Q: What is the starting design, and how does it sit on its target?

A: It is a nanobody against a PBECR4 domain-containing protein from Staphylococcaceae. Every binding outcome here is a prediction, drawn from modelled complexes rather than measurements.

Target: MNKYYIINSLNEIDLQMVVNDYLESFTKERLLIHTTYEKLKEFEIRFSKRDIHHLLGFHKVINKNNHATKTLQSILEGNLTIKEMRKHPNFGEIKNRLLNYNFLHKCFIDKKIKLCVIPKEKNKNPQKLEVVFIDHHNDIRMLLGLKMDCSKKYYVPATMYQMNDSSVYNRTKRTNITSIEWKPY

Starting nanobody: EVQLVESGGGLVQAGDSLRLSCTASGRTFSILLMAWFRQAPGKEREFVSVIRTFTGKTDYADSVRGRFSISADSAKNTVYLQMNSLKPEDTAVYYCAVNTRPVSNLLRGPEDYDHWGQGTQVTVSS

Structure prediction before any mutation:
Amino acid sequence: MNKYYIINSLNEIDLQMVVNDYLESFTKERLLIHTTYEKLKEFEIRFSKRDIHHLLGFHKVINKNNHATKTLQSILEGNLTIKEMRKHPNFGEIKNRLLNYNFLHKCFIDKKIKLCVIPKEKNKNPQKLEVVFIDHHNDIRMLLGLKMDCSKKYYVPATMYQMNDSSVYNRTKRTNITSIEWKPY
Amino acid sequence: EVQLVESGGGLVQAGDSLRLSCTASGRTFSILLMAWFRQAPGKEREFVSVIRTFTGKTDYADSVRGRFSISADSAKNTVYLQMNSLKPEDTAVYYCAVNTRPVSNLLRGPEDYDHWGQGTQVTVSS
């Protein structure tokens, strides 16, 4: 019995189900992470309703006059489908993000992520990410990067994509994750 | 599998208000629409109201429009039906239902809903 919406192929992707699943699975509670790194033993992640828009790259394949909230509403209403999105010339740039949407669930619902990267040196952190999750999913390596929110109180998801072999994050020291807990707001 | 539990029914006087609740559990990630239906004795189950939970888009049967209001608390997986200015003809068993299949329209037919609650009795006396 599936705990969440699973994507197995491009032809199976229903954007209405993807966005509905994201809102249900990630936006109702806050995420508390513990690590072995003394300078970041505990941190909080908050997924906002609109974060899925940039995480899946919808901004690259949607009319620039439509901002994230309107695009997500159109998807939730069934008015914007994968069939229409695939017609955009930039669709190839986001295809692997869509196919690997469940990387989020592997990390934080199934709690299978065991390591993270906490970059300490500017020359080894070109994307200026504060916490990075890297793991295999569907035989490719996926990256989810976090940045500190402007409030300085929690981290937010900033980017998710398929890593290439040349990424500096491949060679950056890993930190152990000791617990992953969902907490009420 | 989705389970639905209604509450809030009862006996009231014409002109009174009641608030029904329906809480969903189980595979709630699949719930796209939540709706209320009602069935009076000797009659067919009829549509009352529907909400698309994450957008808040709603629809109502003409017989209740302006008197009833549907809302959702997504954090609690709960939908509410606020029933105001109740009339004896509102007397019925009220059922909560959900649609879990992708759809662009707000659906009004009972055949469009694949999970149902047990129902809660609302009785409005003269």

Numbering runs sequentially along each chain, not by an antibody scheme. The binder's CDR1 lies against the target's N-terminal loop and the helix spanning Gln16 to Glu24. CDR2 reaches target Leu76 and Glu77, CDR3 meets Asp14, Gln16 and Gly78, and the framework hydrogen-bonds to Lys28.

Q: The first step is L32F. Binder Leu32, in CDR1, rests on target Gln16, Met17 and Asn20. Is the variant tighter or looser?

A: Far looser, by prediction, with no reliable pose. A rigid ring probably does not fit against this helix. Leucine stays.

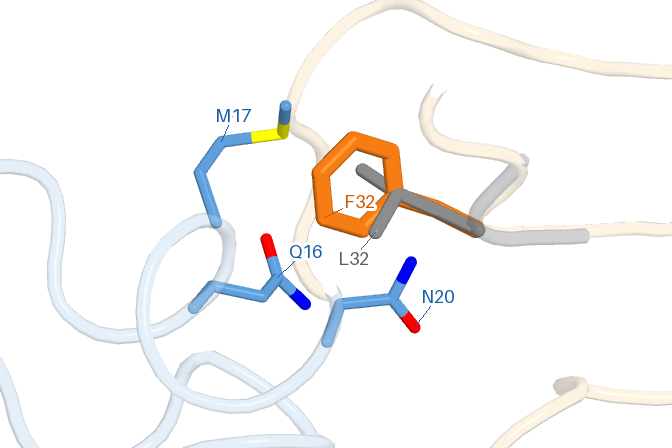
L32F laid onto the earlier pose by target Gln16, Met17 and Asn20, with the old side chain gray, the new orange and the target blue. Here and below, any dashes link polar atoms that lie close in one sampled model; the description keeps to bonds found in a majority of the models.

Q: Next is F29Y+T55A+S104G. Phe29 nestles among target Lys3, Tyr4, Tyr5, Met17, Asp21 and Glu24; Thr55 touches Leu76, and Ser104 touches Gly78. What is the net effect?

A: A predicted loss, so the baseline stands. Tyr29 misses Met17, while Ala55 and Gly104 only graze the target. Thinner packing may be responsible, but no single substitution can be blamed.

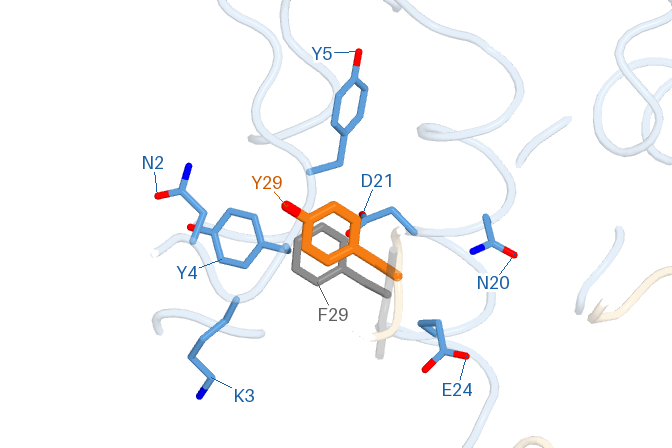
F29Y beside target Lys3, Tyr4, Tyr5, Asp21 and Glu24.

Q: In CDR2, Arg52 hydrogen-bonds to target Leu76's backbone and touches Glu77, while Phe54 meets Asn20, Leu23, Glu24 and Lys28. Ser104 sits on Gly78. Should R52W+F54Y+S104K go into affinity maturation?

A: Yes, it is predicted to boost binding and becomes the baseline. Trp52 lies against Glu77, Tyr54 hydrogen-bonds to Glu24, and Lys104 remains on Gly78. Binder Lys57 also gains a salt bridge to Glu77. The new polar links may help, though the substitutions share the credit.

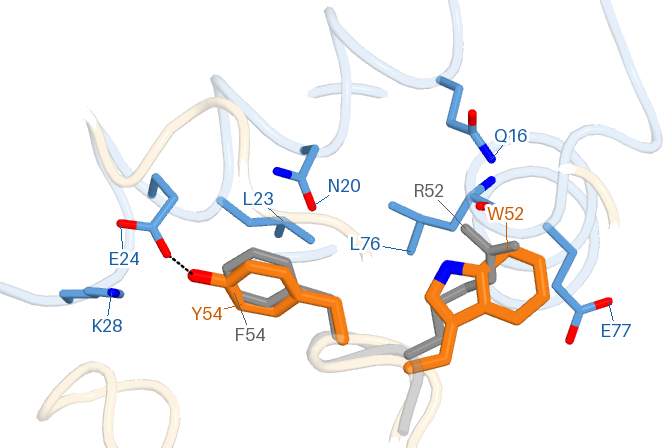
F54Y and R52W near target Leu23, Glu24, Leu76 and Glu77.

Q: W52E replaces that ring on target Glu77. Is complex formation favoured?

A: It is disfavoured in the model. Glu52 puts negative charge beside Glu77, and binder Lys57 loses its salt bridge, which suggests repulsion. Tryptophan stays.

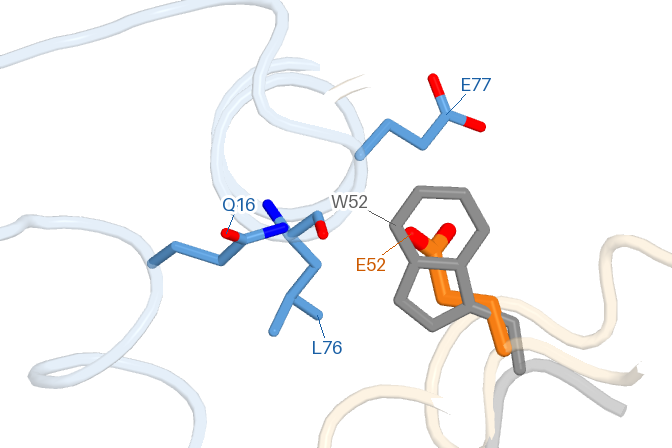
W52E near target Leu76 and Glu77.

Q: Thr28 hydrogen-bonds to target Glu24, Ser30 brushes Met17 and Asn20, and Pro102 now brushes Asp14 and Gln16. True or false: T28I+S30N+P102V would outperform the baseline.

A: False; it is predicted to underperform badly and is dropped. No dependable pose emerges. Isoleucine cannot make threonine's side-chain hydrogen bond, but any of the substitutions could be responsible.

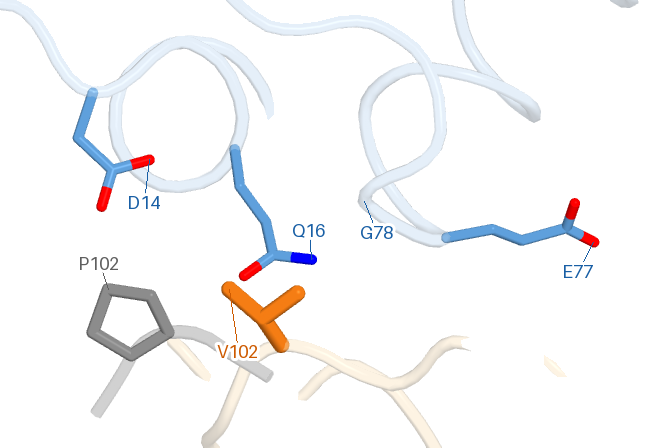
P102V near target Asp14 and Gln16.

Q: Arg27, in CDR1, leans on target Met1. Does R27K leave binding unchanged?

A: Yes, essentially, in the prediction. Lysine keeps that contact, so either long, positive side chain seems adequate. Arginine stays.

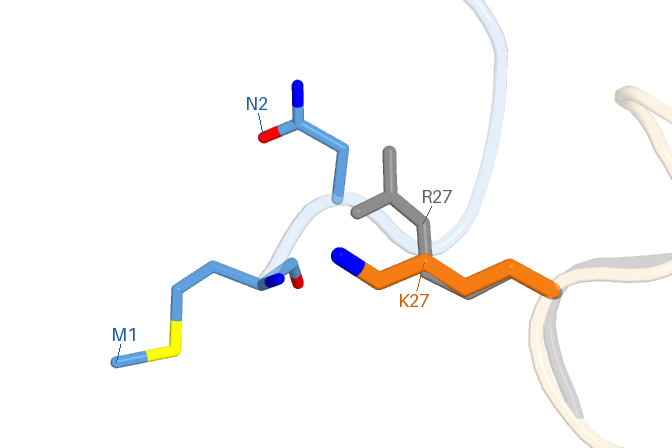
R27K beside target Met1 and Asn2.

Q: S30H enlarges the serine that skims target Met17 and Asn20. Tighter or looser?

A: Neither; predicted affinity about matches the baseline, which stands. His30 settles against Met17 while binder Tyr54 leaves Leu76, perhaps an even trade.

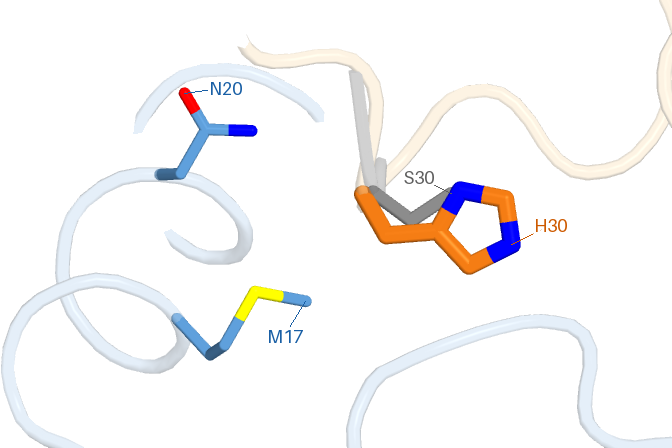
S30H beside target Met17 and Asn20.

Q: Tyr54 lies on target Asn20, Leu23 and Leu76 and hydrogen-bonds to Glu24. What is the net effect of Y54D?

A: A large predicted loss, with no credible pose. Aspartate removes the ring and probably brings negative charge near Glu24. It is discarded.

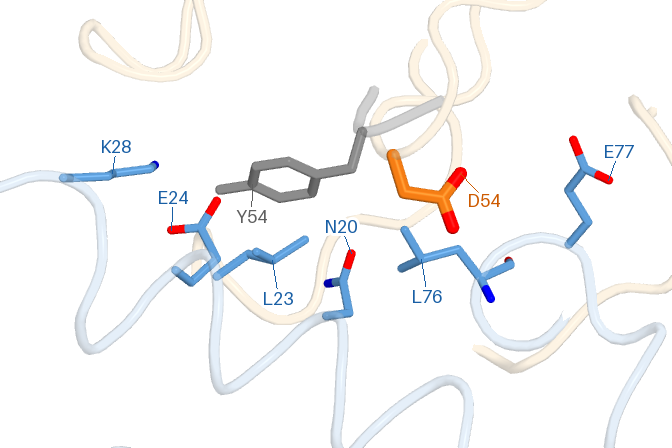
Y54D laid onto the earlier pose, near target Asn20, Leu23, Glu24 and Leu76.

Q: Should Y54L, at the same site, go forward?

A: No, it is predicted to undermine binding severely. Leucine keeps the packing partners but loses the Glu24 hydrogen bond. Since the starting phenylalanine also lacked that bond, the aromatic ring itself probably matters too.

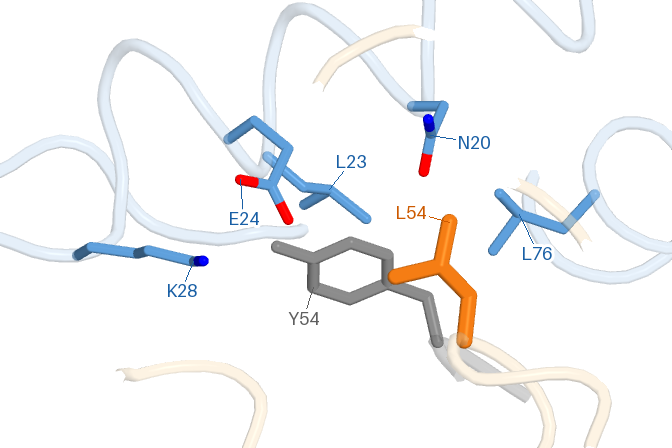
Y54L among target Asn20, Leu23, Glu24 and Leu76.

Q: Phe29 sits among target Lys3, Tyr4, Tyr5, Asp21 and Glu24, its backbone bonded to Asn20. Does F29W favour complex formation?

A: It does in the model, and becomes the baseline. Trp29 keeps those contacts and adds a hydrogen bond to Asn2's backbone, while binder Pro102 gains Met17. The indole likely suits this site by offering both a broad face and an NH donor.

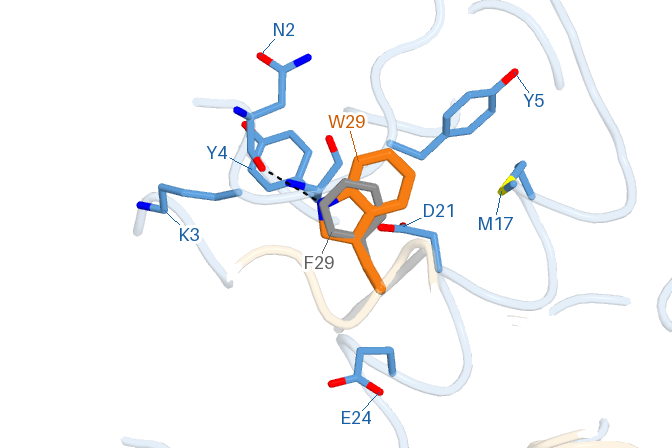
F29W among target Asn2, Lys3, Tyr4, Tyr5, Asp21 and Glu24.

Q: Ile31, in CDR1, hydrogen-bonds to target Asn20 through its backbone. True or false: I31F would beat the baseline.

A: False; it is predicted to underperform, so isoleucine stays. The backbone bond survives, but binder Pro102 loses Met17. The ring adds no contact and may disturb the neighbouring loops.

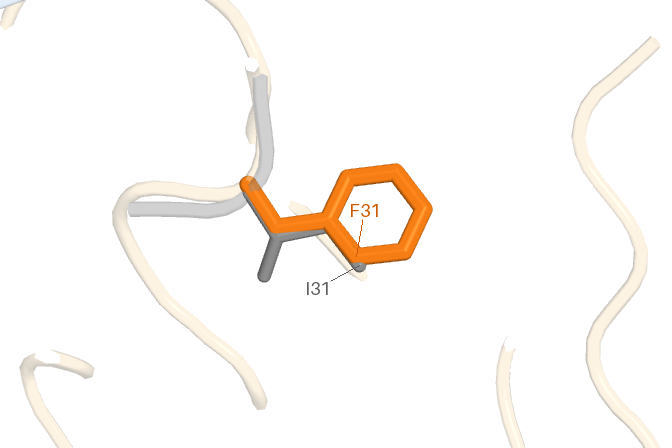
I31F, with no target residue close enough to be drawn.

Q: Leu32 rests on target Gln16, Met17 and Asn20. Does L32K leave binding unchanged?

A: No, predicted binding falls sharply, and leucine stays. Lys32 forms a salt bridge with Asp14 but leaves Met17 and Asn20, and binder Trp29 and Asn77 lose hydrogen bonds. A charge pair apparently cannot replace leucine's snug, nonpolar fit.

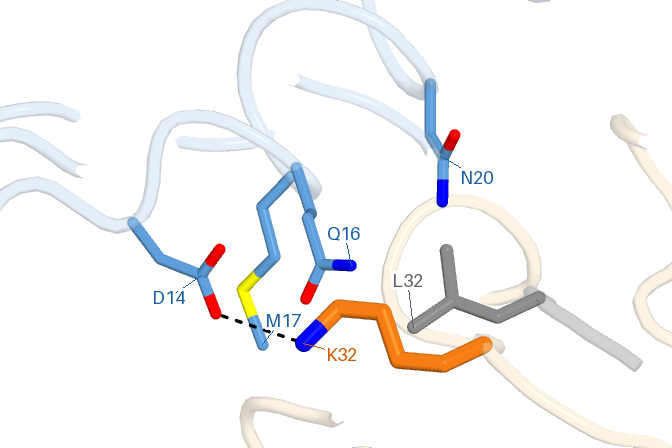
L32K near target Asp14, Gln16, Met17 and Asn20.

Q: Lys104, in CDR3, touches target Gly78. Is K104R tighter or looser?

A: Neither, by prediction, so lysine stays. Arginine adds a hydrogen bond to Gly78's backbone, perhaps worth little where water can compete.

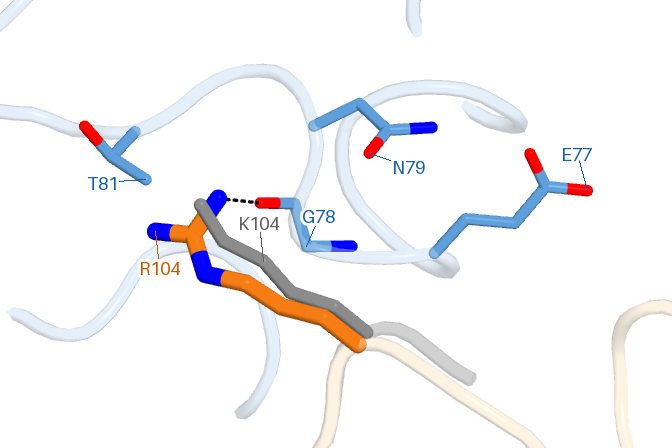
K104R near target Glu77, Gly78 and Asn79.

Q: What is the net effect of I31Y, at the residue whose backbone holds target Asn20?

A: A large predicted loss; the baseline stands. Tyr31 loses that bond and only grazes Asn20 and Glu24. Binder Tyr54 and Thr55 find new hydrogen bonds, but Lys57 loses its salt bridge. As with phenylalanine, a ring here seems to unsettle the surroundings.

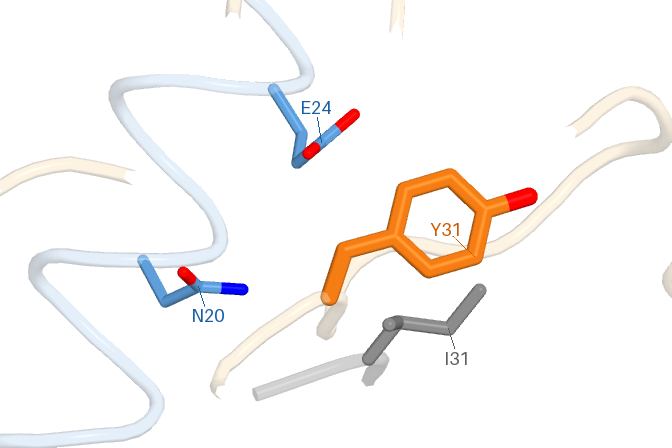
I31Y near target Asn20 and Glu24.

Q: Thr55, in CDR2, rests on target Leu76. Should T55N go into maturation?

A: No, it is expected to weaken binding greatly. Asn55 scarcely reaches Glu77, and binder Tyr54 shifts toward Glu77, abandoning Asn20, Leu23 and Glu24. Threonine's branched shape may help keep its neighbour seated.

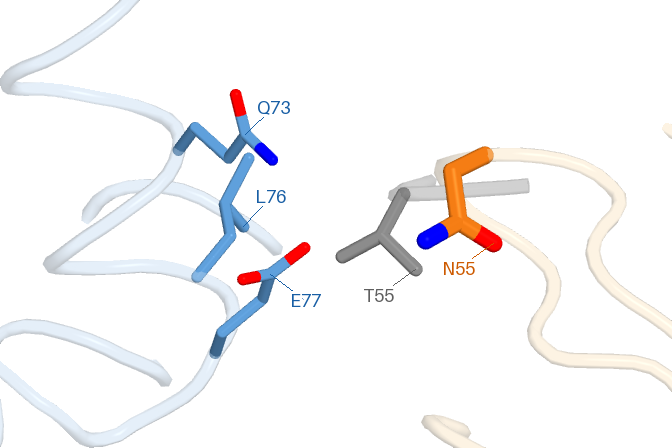
T55N near target Gln73, Leu76 and Glu77.

Q: Ser30 lightly touches target Met17 and Asn20. Does S30D favour complex formation?

A: It is strongly disfavoured in the model, with no trustworthy pose, so serine stays. Since the larger histidine is tolerated, charge is a likelier cause than size; this target helix already carries Asp21 and Glu24.

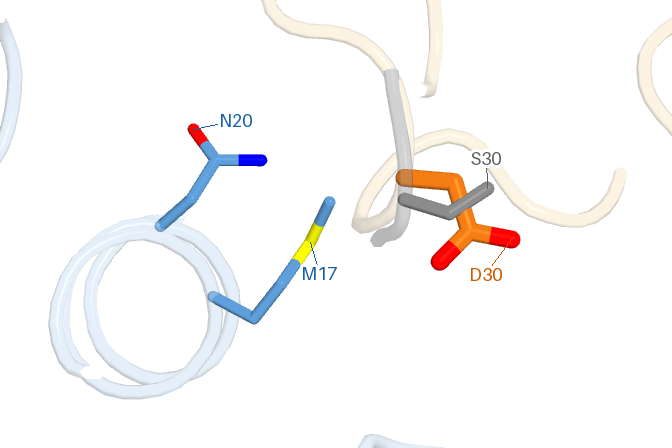
S30D beside target Met17 and Asn20.

Q: True or false: S30G, replacing the same serine, would outperform the baseline.

A: True, by prediction, and it becomes the baseline. Gly30's backbone hydrogen-bonds to target Asn20 in place of Trp29's. Binder Thr55 gains a hydrogen bond to Glu77 and Pro102 meets Asp14, though Tyr54 loses some packing. Glycine's flexibility may let the loop settle more comfortably.

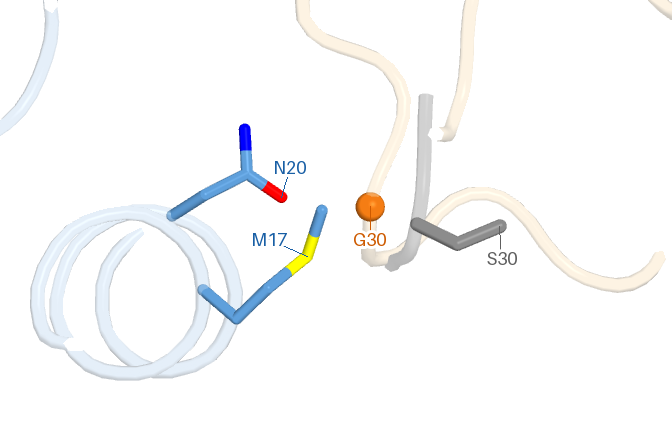
S30G beside target Met17 and Asn20.

Q: K104S restores serine where lysine touches target Gly78. Does it leave binding unchanged?

A: Yes, about unchanged in the prediction, so lysine stays. Serine keeps the contact, and binder Glu1 picks up target Met1. This suggests the earlier combined gain owes more to its CDR2 substitutions.

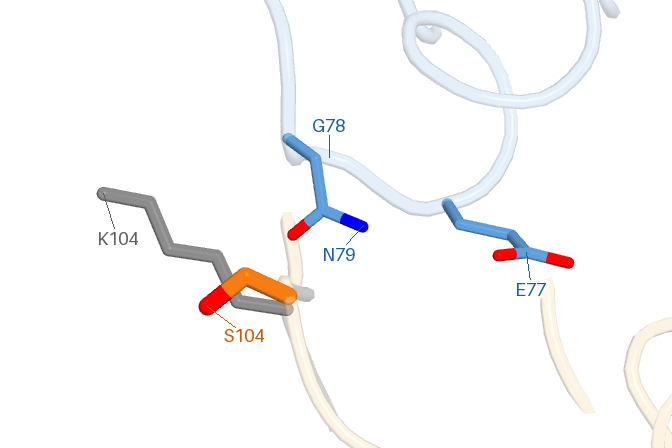
K104S near target Glu77, Gly78 and Asn79.

Q: Which design is best overall?

A: The one carrying F29W+S30G+R52W+F54Y+S104K. It is predicted to bind far better than the start, with a confidently modelled interface.

Final nanobody: EVQLVESGGGLVQAGDSLRLSCTASGRTWGILLMAWFRQAPGKEREFVSVIWTYTGKTDYADSVRGRFSISADSAKNTVYLQMNSLKPEDTAVYYCAVNTRPVKNLLRGPEDYDHWGQGTQVTVSS

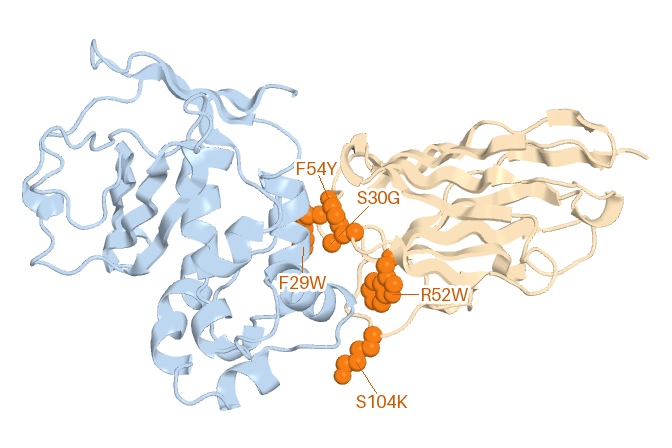
The whole final complex, target pale blue and binder pale orange, with side chains that differ from the start as orange spheres.

Q: What does this target want from a binder?

A: In CDR1, the predictions favour tryptophan at 29, packing and hydrogen-bonding against the target's N-terminal loop. They favour glycine at 30 and isoleucine at 31, whose backbones hold target Asn20, and leucine at 32 against the helix. Binder Thr28 bonds to Glu24, though it is never varied alone.

In CDR2, they favour an aromatic at 54, with tyrosine bonding to target Glu24 and Lys28, and threonine at 55. Binder Trp52 and Lys57 flank target Glu77, one packing and the other pairing with its charge. Position 27 accepts arginine or lysine, and 104 accepts lysine, arginine or serine.

The predictions argue against acidic side chains at 30, 52 and 54, aromatic rings at 31 and 32, lysine at 32, leucine at 54 and asparagine at 55. A new salt bridge or hydrogen bond is not expected to help if it costs the contacts that already seat these loops.